Client: The target is a TonB family protein from an unclassified Brevundimonas, possibly just one domain of it, and the binder is an antibody Fv.

Target: MPGGVSGGHVKPDASWSREPRPDFPERASERGVTTGSVELLCTSQSNGTPTNCSVVFELPSGVGFGEAALRSMRSARFSPATVDAGGSHRFTVSFGED

Starting design: VH: QVQLVQSGAEVKKPGESVKVSCKASGYTDDDSANHWVRQAPGQGLEWMGWIYYGFYSIQYNEKFKGRVTITADKSTSTAYMELSSLRSEDTAVYYCARETLKGTYWGQGTTVTVSS VL: DIQMTQSPSSLSASVGDRVTITCKASQNIGKYLAWYQQKPGKAPKLLISSYRFMQSGVPSRFSGSGSGTDFTLTISSLQPEDFATYFCQQLKSVPITFGQGTKVEIK

Backbone model:
Amino acid sequence: MPGGVSGGHVKPDASWSREPRPDFPERASERGVTTGSVELLCTSQSNGTPTNCSVVFELPSGVGFGEAALRSMRSARFSPATVDAGGSHRFTVSFGED
Amino acid sequence: QVQLVQSGAEVKKPGESVKVSCKASGYTDDDSANHWVRQAPGQGLEWMGWIYYGFYSIQYNEKFKGRVTITADKSTSTAYMELSSLRSEDTAVYYCARETLKGTYWGQGTTVTVSS
Amino acid sequence: DIQMTQSPSSLSASVGDRVTITCKASQNIGKYLAWYQQKPGKAPKLLISSYRFMQSGVPSRFSGSGSGTDFTLTISSLQPEDFATYFCQQLKSVPITFGQGTKVEIK
């Protein structure tokens, strides 16, 4: 098994009751791209489910990091302390070894 | 503010190579990508590739693959693009552009003229 | 490759006119679309990015709309300094591609 490439992660903090766990994008790995970053903007439902997520920024461009970060939001949950009615949440998902 | 300063104009003959430099100032990072884009006279913009400074990842437009080499020197904050086997159709202004978290900044352009 | 098609290729308008430029992607690019302004002899300048949630120093008369395949740049009241060529750019997939450009002339 290749051991040098890891999926995405957010910085650990109290913002999440269930952290997103993005898979590393296959398009990036196939092209030899080993690191990247995505900034997302989401709103939250009262139960902490992220909704209306959009990619604010992805770097490097065009190799699937944004899509991978978005897909991971399906299983993520914001913590109750973070959830506000109609609140916006802006955060970074980092990909790669480090 | 990021400033990008490119090397000066070049006049070349078909079959030769050209190497254009792009020096960044006012910015020392890291989470950014340097794009190369060209514009032939009276034409639109054509993307050639990028180098991402995270771990020196590089992507090329397949149209140019085999003729374009993109490199960078972090110690001098300079990116390079070399285009080989020049043809008259390669006559264009060549731009570098640095994509960062705060925006995208463009160099002034380097005119490359390929003529017999 | 994703092709970006702009229309019109050129237009002439008077100061104060509302100007609309369109850009169509050959595939769904979500919101991965940017607009650039280029004045003669100068490098392109990023005008609007619909895939970034960043404040722009761009005058409020400029606005962008659309997602998926159909996008529009609008200048609500054309000013003399808006004489330029405008390009759209997709950043959904490499190779990164641009529209052919729309030249705006002021009369």
């Amino acid at each position: 098994m290749p051991g040098g490439v890891s999926g995405g992660h957010v910085k650990p903090d109290a913002s999440w009751s269930r952290e997103p766990r993005p898979d590393f994008p296959e398009r990036a790995s196939e092209r030899g791209v080993t690191t990247g970053s995505v900034e997302l903007l989401c709103t939250s439902q009262s139960n902490g489910t992220p909704t209306n997520c959009s990619v604010v920024f992805e770097l490097p461009s065009g190799v699937g990091f944004g899509e991978a970060a978005l897909r991971s939001m399906r299983s993520a949950r914001f913590s109750p302390a973070t959830v506000d009615a109609g609140g916006s949440h802006r955060f970074t998902v980092s990909f790669g070894e480090d | 503010q990021v400033q990008l300063v490119q090397s000066g104009a070049e006049v070349k003959k078909p079959g030769e190579s050209v190497k254009v430099s792009c020096k960044a100032s006012g910015y020392t990072d890291d989470d950014s990508a340097n794009h190369w884009v060209r514009q032939a006279p009276g034409q639109g913009l054509e993307w050639m590739g990028w180098i991402y400074y995270g771990f020196y990842s590089i992507q090329y437009n397949e149209k140019f693959k085999g003729r374009v080499t993109i490199t960078a020197d972090k110690s001098t904050s300079t990116a390079y693009m070399e285009l080989s086997s020049l043809r008259s159709e390669d006559t264009a202004v060549y731009y570098c552009a640095r994509e960062t978290l705060k925006g995208t900044y463009w160099g002034q352009g380097t005119t490359v003229t390929v003529s017999s | 490759d994703i092709q970006m098609t702009q229309s019109p290729s050129s237009l002439s308008a008077s100061v104060g006119d509302r100007v609309t430029i369109t850009c169509k992607a050959s595939q769904n690019i979500g919101k991965y679309l940017a607009w650039y302004q280029q004045k003669p002899g100068k490098a392109p300048k990023l005008l609007i990015s619909s895939y970034r949630f960043m404040q722009s120093g761009v005058p409020s008369r400029f606005s962008g709309s659309g997602s998926g395949t159909d996008f529009t740049l609008t200048i609500s009241s054309l000013q003399p300094e808006d004489f330029a060529t405008y390009f759209c750019q997709q950043l959904k997939s490499v190779p990164i591609t641009f529209g052919q450009g729309t030249k705006v002339e002021i009369k």

What is the site like?

Consultant: It spans strands, loops and neighbouring helices. Every structure and binding effect here is computed, not measured. H: and L: mark the binder's heavy and light chains, and target residues have no prefix. Numbering runs sequentially along each chain.

Client: The first step puts serine in place of H:Ala33, which grazes Leu59, and tyrosine in place of H:Phe55, which rests on Thr35. Should this be considered a downgrade from the start?

Consultant: No, it is predicted to be a lateral move, so the starting design stays. The pose changes: H:Ser33 hydrogen-bonds to the Val56 backbone, and H:Tyr55 to Glu58 and Glu67. These bonds belong to a different arrangement, so they don't simply add to the old interface.

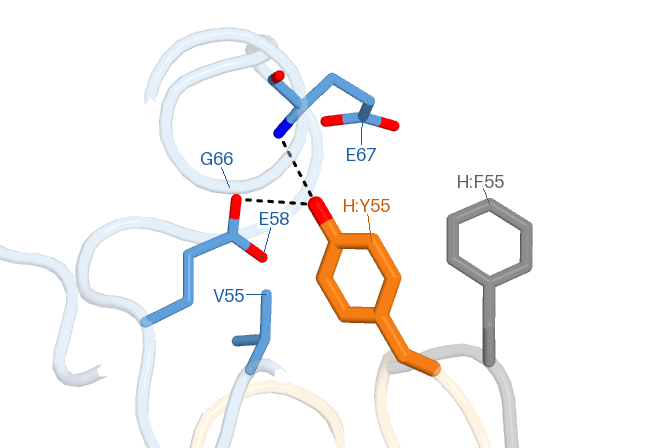
Tyrosine (orange) in place of H:Phe55 (gray), with target Val55, Glu58, Gly66 and Glu67 (blue) and the old binder laid onto the new pose. Dashes in these pictures mark polar contacts in a single prediction; only those that persist from model to model count as bonds in the text.

Client: L:Arg52 lies against Val56 and Phe57. Does tyrosine in its place undermine what the design does well?

Consultant: Yes, severely in the prediction. No reliable pose emerges, and the mutation is dropped. A bulky, rigid ring may fit poorly beside this target strand.

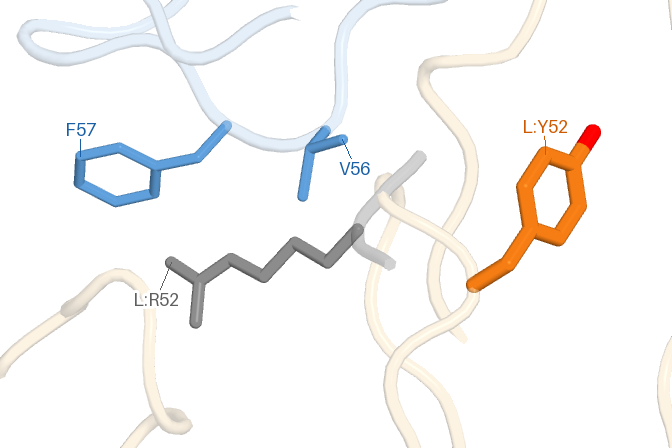
Tyrosine in place of L:Arg52, overlaid on the earlier pose beside Val56 and Phe57.

Client: I'm considering valine in place of H:Ala33, near Leu59, with alanine in place of L:Tyr32, which contacts Val55 and Glu58. Is predicted binding better or worse?

Consultant: Worse; predicted binding drops sharply, and the binder cannot be placed with confidence. Losing the tyrosine's broad packing surface is a plausible cause, though the valine could contribute.

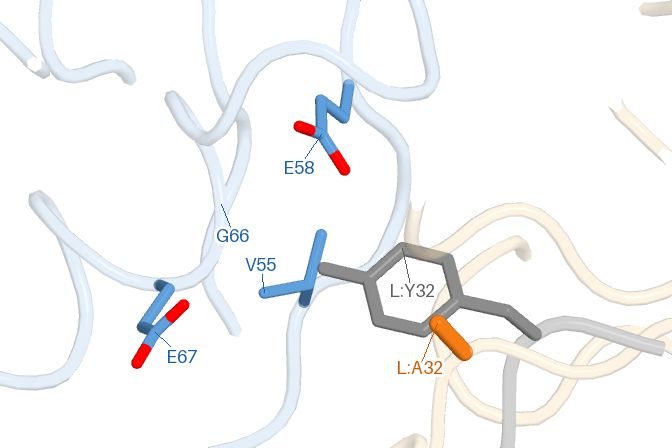
Alanine in place of L:Tyr32, with Val55, Glu58, Gly66 and Glu67.

Client: Take isoleucine in place of H:Ser57, on Val33; asparagine in place of L:Arg52, on Val56 and Phe57; arginine in place of L:Leu91, near Glu58, Ser61 and Gly62; and leucine in place of L:Val94, on Arg31 and Gly62. Does modelled affinity improve?

Consultant: No, modelled affinity is steady, and the start stays. H:Ile57 still meets Val33, L:Leu94 also reaches Val63, L:Arg91 only skims the target, and L:Asn52 has no lasting contact. Gains and losses may cancel.

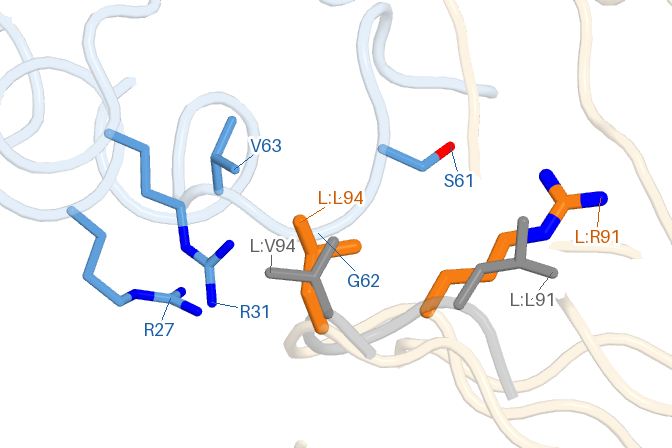
Leucine in place of L:Val94 and arginine in place of L:Leu91, with Arg31, Ser61, Gly62 and Val63.

Client: H:Tyr52 covers Gly36, Leu59 and Pro60, and L:Arg52 meets Val56 and Phe57. Is computed binding better with arginine in place of H:Tyr52 and lysine in place of L:Arg52, or not?

Consultant: Not. It is computed to be far worse, with no dependable pose. Arginine probably substitutes poorly for a ring on that nonpolar patch, but the two mutations aren't separated.

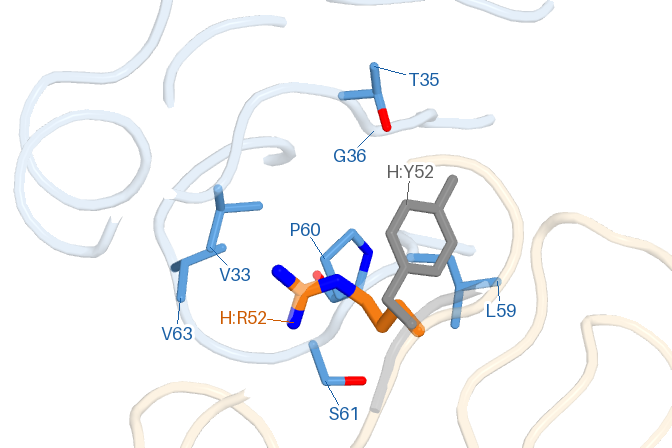
Arginine in place of H:Tyr52, overlaid on the earlier pose near Gly36, Leu59 and Pro60.

Client: Next come proline in place of H:Trp50, which contacts Pro60 and the Ser61 backbone; glycine in place of L:Phe53, on Leu41 and Val56; phenylalanine in place of L:Leu91, near Ser61; and tyrosine in place of L:Ser93, hydrogen-bonded to Arg27. Would this swap improve our hit?

Consultant: No, a large predicted setback, leaving no trustworthy pose. Removing two aromatic contacts probably costs packing, and proline may distort the backbone, but no single mutation can be blamed.

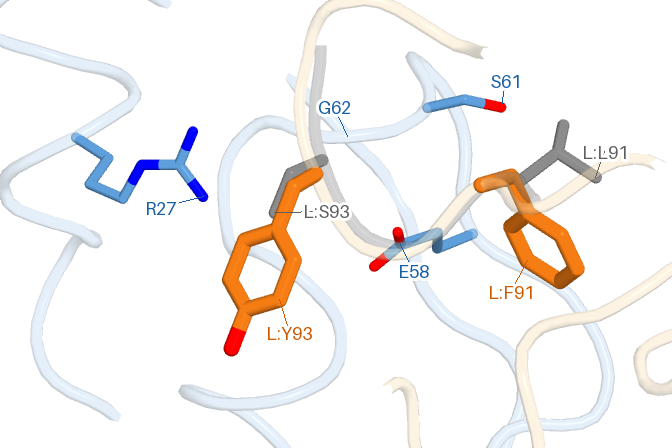
Phenylalanine in place of L:Leu91 and tyrosine in place of L:Ser93, overlaid on the earlier pose with Arg27, Glu58, Ser61 and Gly62.

Client: Consider methionine in place of H:Leu101, against Phe57, and aspartate in place of L:Ser93, Arg27's hydrogen-bond partner. Is that a downgrade?

Consultant: No, a predicted upgrade, and both carry forward. H:Met101 stays on Phe57, while L:Asp93 forms a salt bridge with Arg27. Charge pairing is an attractive explanation, although methionine's flexibility may also help.

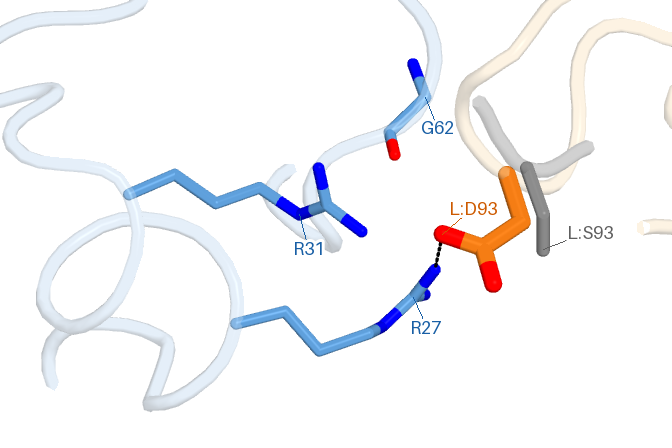
Aspartate in place of L:Ser93, with Arg27, Arg31 and Gly62.

Client: H:Tyr52 now covers Thr35, Gly36, Leu59 and Pro60, while H:Gln59 hydrogen-bonds to Arg31 and touches Val33. Do isoleucine in place of H:Tyr52 and aspartate in place of H:Gln59 undermine the best design so far?

Consultant: Yes, they are predicted to undermine it badly, and no convincing pose remains. Isoleucine lacks the ring's flat face, and aspartate, despite its complementary charge, may be too short to reproduce glutamine's bonds. Either could be responsible.

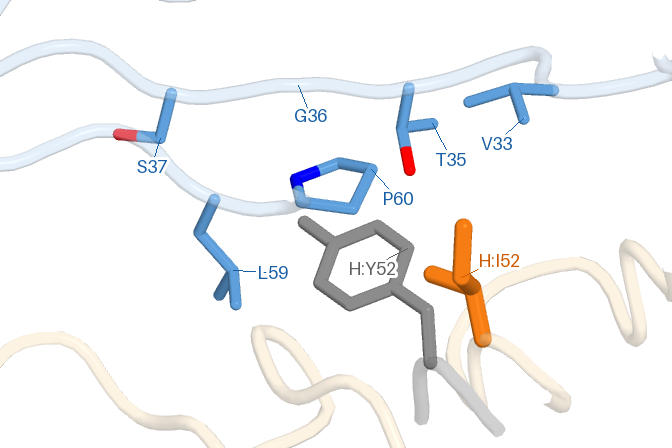
Isoleucine in place of H:Tyr52, with Thr35, Gly36, Leu59 and Pro60.

Client: I could order phenylalanine in place of H:Ser32, lysine in place of both H:Thr100 and L:Ser49, and methionine in place of L:Ser50. L:Ser49 has no stable contact; the others brush Leu59, Phe57 and Val55, respectively. Is expected binding better or worse?

Consultant: Worse; expected binding falls steeply, without a credible pose. All four side chains grow, so crowding is a reasonable guess.

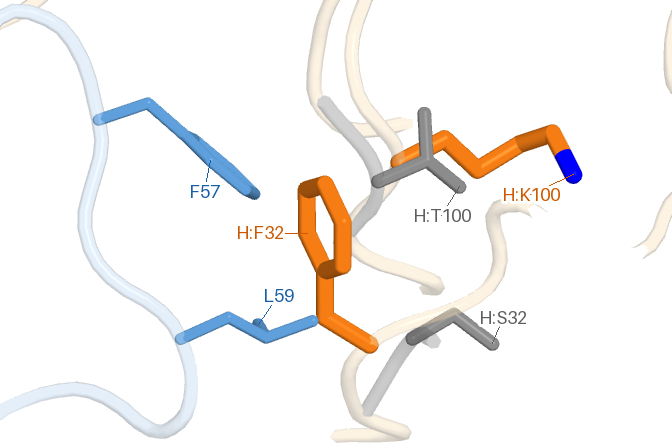
Phenylalanine in place of H:Ser32 and lysine in place of H:Thr100, overlaid on the earlier pose with Phe57 and Leu59.

Client: What about lysine in place of H:Gly54, which grazes Thr35, and serine in place of L:Gly30, which has no regular contact? Does predicted affinity improve?

Consultant: Yes, predicted affinity improves, and both are kept. H:Lys54 only brushes Thr35 and Ser37, and L:Ser30 gains no contact. Elsewhere, L:Tyr32 hydrogen-bonds to Glu67 and L:Arg52 to Ser54, which L:Phe53 now touches too. The benefit may be indirect, since replacing glycines can restrain loops.

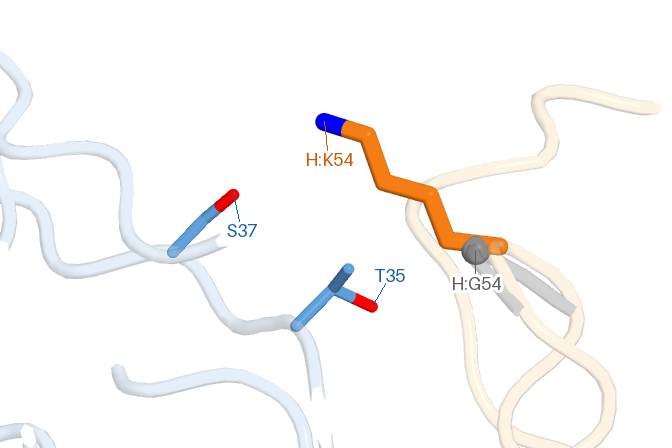
Lysine in place of H:Gly54, with Thr35 and Ser37.

Client: Now take isoleucine in place of H:Ser57, on Val33; lysine in place of L:Leu91, on Ser61; tyrosine in place of L:Lys92, on Glu67 and close to Arg27; and leucine in place of L:Val94, on Arg31, Gly62 and Val63. Would switching improve our hit?

Consultant: Yes, a predicted improvement, and all four carry forward despite some lost contacts, including H:Asp31's bond to Ser37. L:Tyr92 lies against Arg27 and Glu67 and retains a backbone bond to Arg27; the other three keep their partners. Removing a positive charge beside Arg27 plausibly helps, though that mutation isn't isolated.

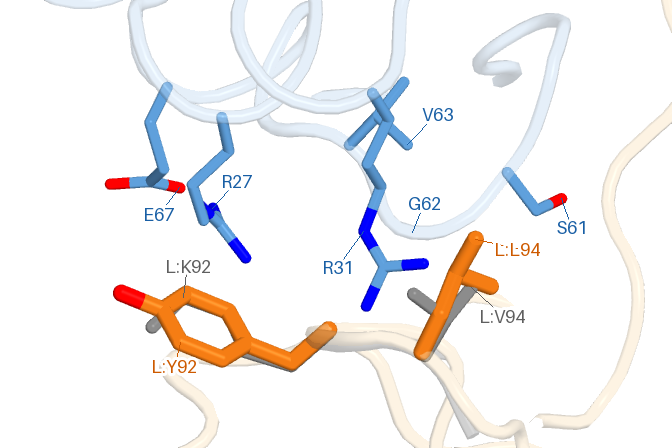
Leucine in place of L:Val94 and tyrosine in place of L:Lys92, with Arg27, Arg31, Gly62, Val63 and Glu67.

Client: This step puts tyrosine in place of both H:Phe55, on Thr35, and L:Phe53, on Ser54 and Val56; serine in place of H:Gly103, without steady contact; and leucine in place of L:Ile96, grazing Ser61. Should we call it a downgrade?

Consultant: No, essentially a lateral move in the prediction, so none is kept. H:Tyr55 stays on Thr35, and L:Leu96 skims Ser61 and Gly62. L:Tyr53 gains a hydrogen bond to Ser54, but H:Gln59 loses one to Arg31, perhaps offsetting it.

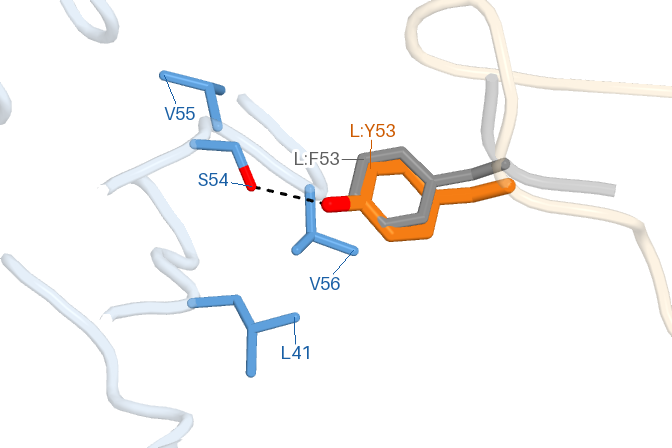
Tyrosine in place of L:Phe53, with Leu41, Ser54, Val55 and Val56.

Client: Does glutamine in place of L:Ile96, at the edge of Ser61, undermine the best design so far?

Consultant: Yes, it is predicted to, so isoleucine stays. L:Gln96 hydrogen-bonds to Ser61, but H:Trp50 loses its Val33 contact and its bond to the Ser61 backbone, and L:Leu94 loses its backbone bond to Gly62. The new polar group seems to disturb more than it adds.

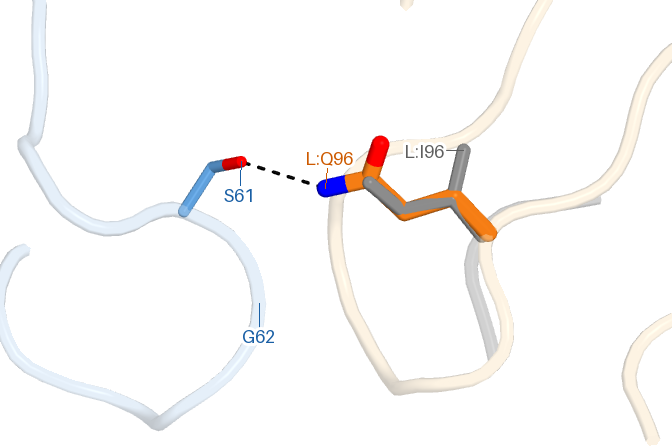
Glutamine in place of L:Ile96, with Ser61 and Gly62.

Client: I'm weighing leucine in place of H:Thr100, which just reaches Phe57. Is modelled binding better or worse?

Consultant: Neither; modelled binding is about the same, and threonine stays. H:Leu100 hardly meets Phe57 either, so its extra nonpolar surface probably goes unused.

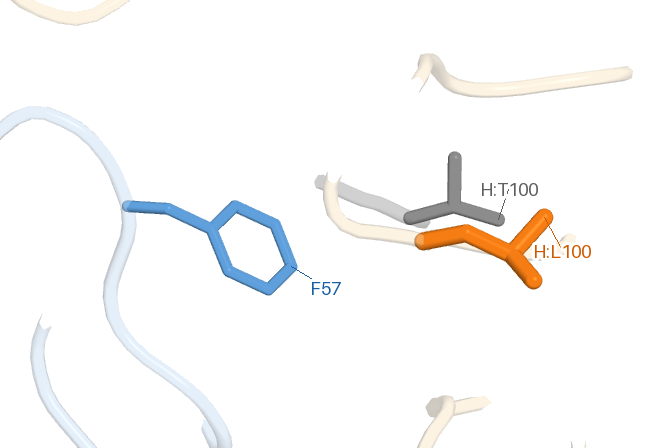
Leucine in place of H:Thr100, with Phe57.

Client: Neither H:Asn34 nor H:Gly103 consistently touches the target. Does computed affinity improve with isoleucine in place of the first and serine in place of the second?

Consultant: No, computed affinity holds steady, and neither is adopted. Neither new residue engages the target. L:Tyr32 gains contact with Glu58 while L:Tyr92 loses its packing against Arg27, possibly an even trade.

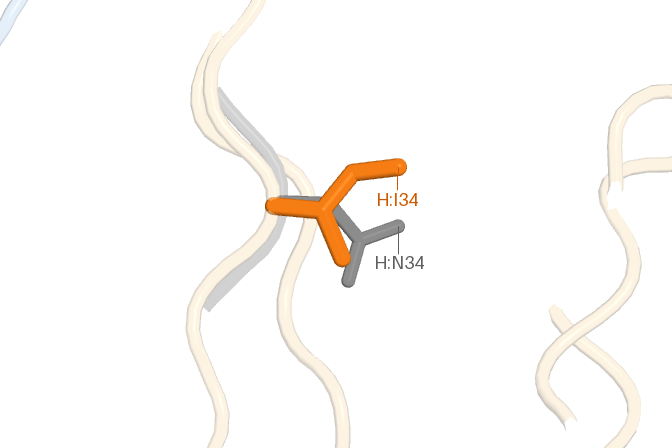
Isoleucine in place of H:Asn34.

Client: With threonine in place of H:Asp31, now just brushing Leu59, and leucine in place of H:Ile57, on Val33, is predicted binding better, or not?

Consultant: Not better; predicted binding is about unchanged, so both are left behind. H:Thr31 skims Ser37 and Leu59, and H:Leu57 still covers Val33, which apparently accepts either aliphatic shape.

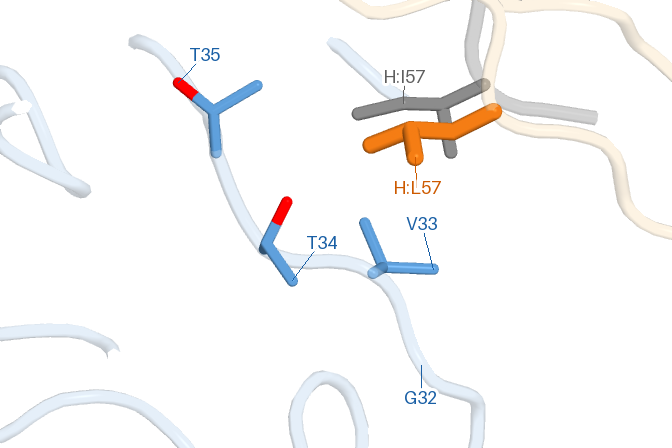
Leucine in place of H:Ile57, with Gly32, Val33, Thr34 and Thr35.

Client: L:Arg52 currently hydrogen-bonds to Ser54. Would glycine in its place improve our hit?

Consultant: Yes, a predicted improvement, and it is kept. L:Gly52 makes no lasting contact, and L:Ser50 loses a bond to the Val55 backbone, but L:Tyr51 now settles against Ser54 and Val55. Glycine may give the loop room or flexibility to seat that neighbour, consistent with tyrosine faring so poorly in place of L:Arg52.

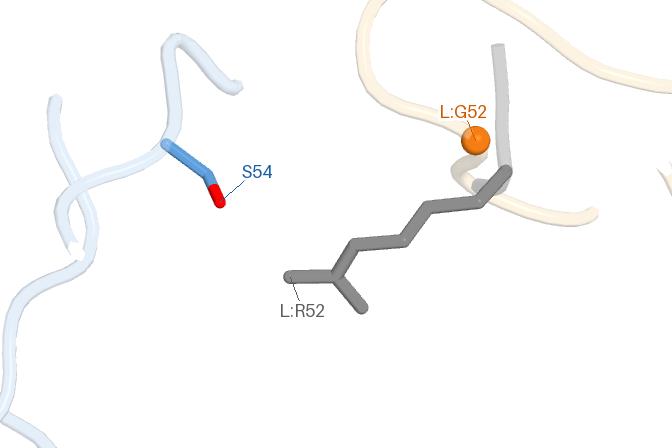
Glycine in place of L:Arg52, with Ser54.

Client: Is methionine in place of L:Ile96, which lightly touches Ser61, a downgrade from the best design so far?

Consultant: No, a predicted lateral move, so isoleucine remains. L:Met96 rests against Ser61 while L:Lys91 loses that contact, suggesting that one merely replaces the other.

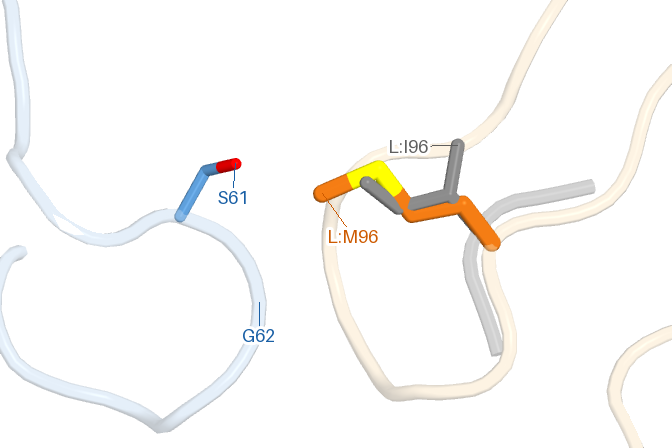
Methionine in place of L:Ile96, with Ser61 and Gly62.

Client: Which design is best overall?

Consultant: The one from the step that introduces L:Gly52: VH: QVQLVQSGAEVKKPGESVKVSCKASGYTDDDSANHWVRQAPGQGLEWMGWIYYKFYIIQYNEKFKGRVTITADKSTSTAYMELSSLRSEDTAVYYCARETMKGTYWGQGTTVTVSS VL: DIQMTQSPSSLSASVGDRVTITCKASQNISKYLAWYQQKPGKAPKLLISSYGFMQSGVPSRFSGSGSGTDFTLTISSLQPEDFATYFCQQKYDLPITFGQGTKVEIK

It also carries H:Lys54, H:Ile57, H:Met101, L:Ser30, L:Lys91, L:Tyr92, L:Asp93 and L:Leu94. It is predicted to be far better than the start, with a confidently modelled interface.

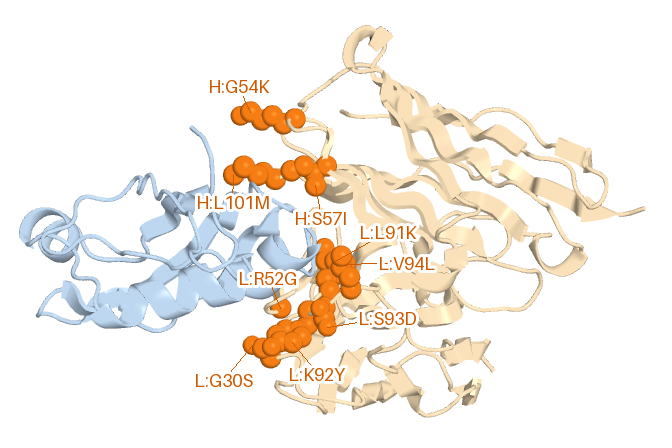
The whole final complex, with the target pale blue, the binder pale orange and side chains that differ from the start as orange spheres.

Client: So what does this target want from a binder?

Consultant: The predictions favor aromatic rings over its loops and strands: H:Trp50 on Val33 and Pro60, H:Tyr52 on Thr35, Leu59 and Pro60, L:Tyr32 on Val55 and Glu67, and L:Tyr51 and L:Phe53 along Ser54 to Val56. Nonpolar H:Ile57, H:Met101 and L:Leu94 cover Val33, Phe57 and Val63, respectively.

Around Arg27, they favor acidic L:Asp93 beside uncharged L:Tyr92, although each arrives with other mutations. H:Gln59 hydrogen-bonds to Arg31, H:Glu99 and H:Trp50 to Ser61, and the backbones of L:Lys91 and L:Leu94 to Gly62. The only gain traced to a single mutation comes from removing a side chain, at L:Gly52.

They disfavor tyrosine at that position, and glutamine in place of L:Ile96, whose new hydrogen bond comes with the loss of existing ones. They also disfavor combinations that strip away interface rings or enlarge several small residues at the rim.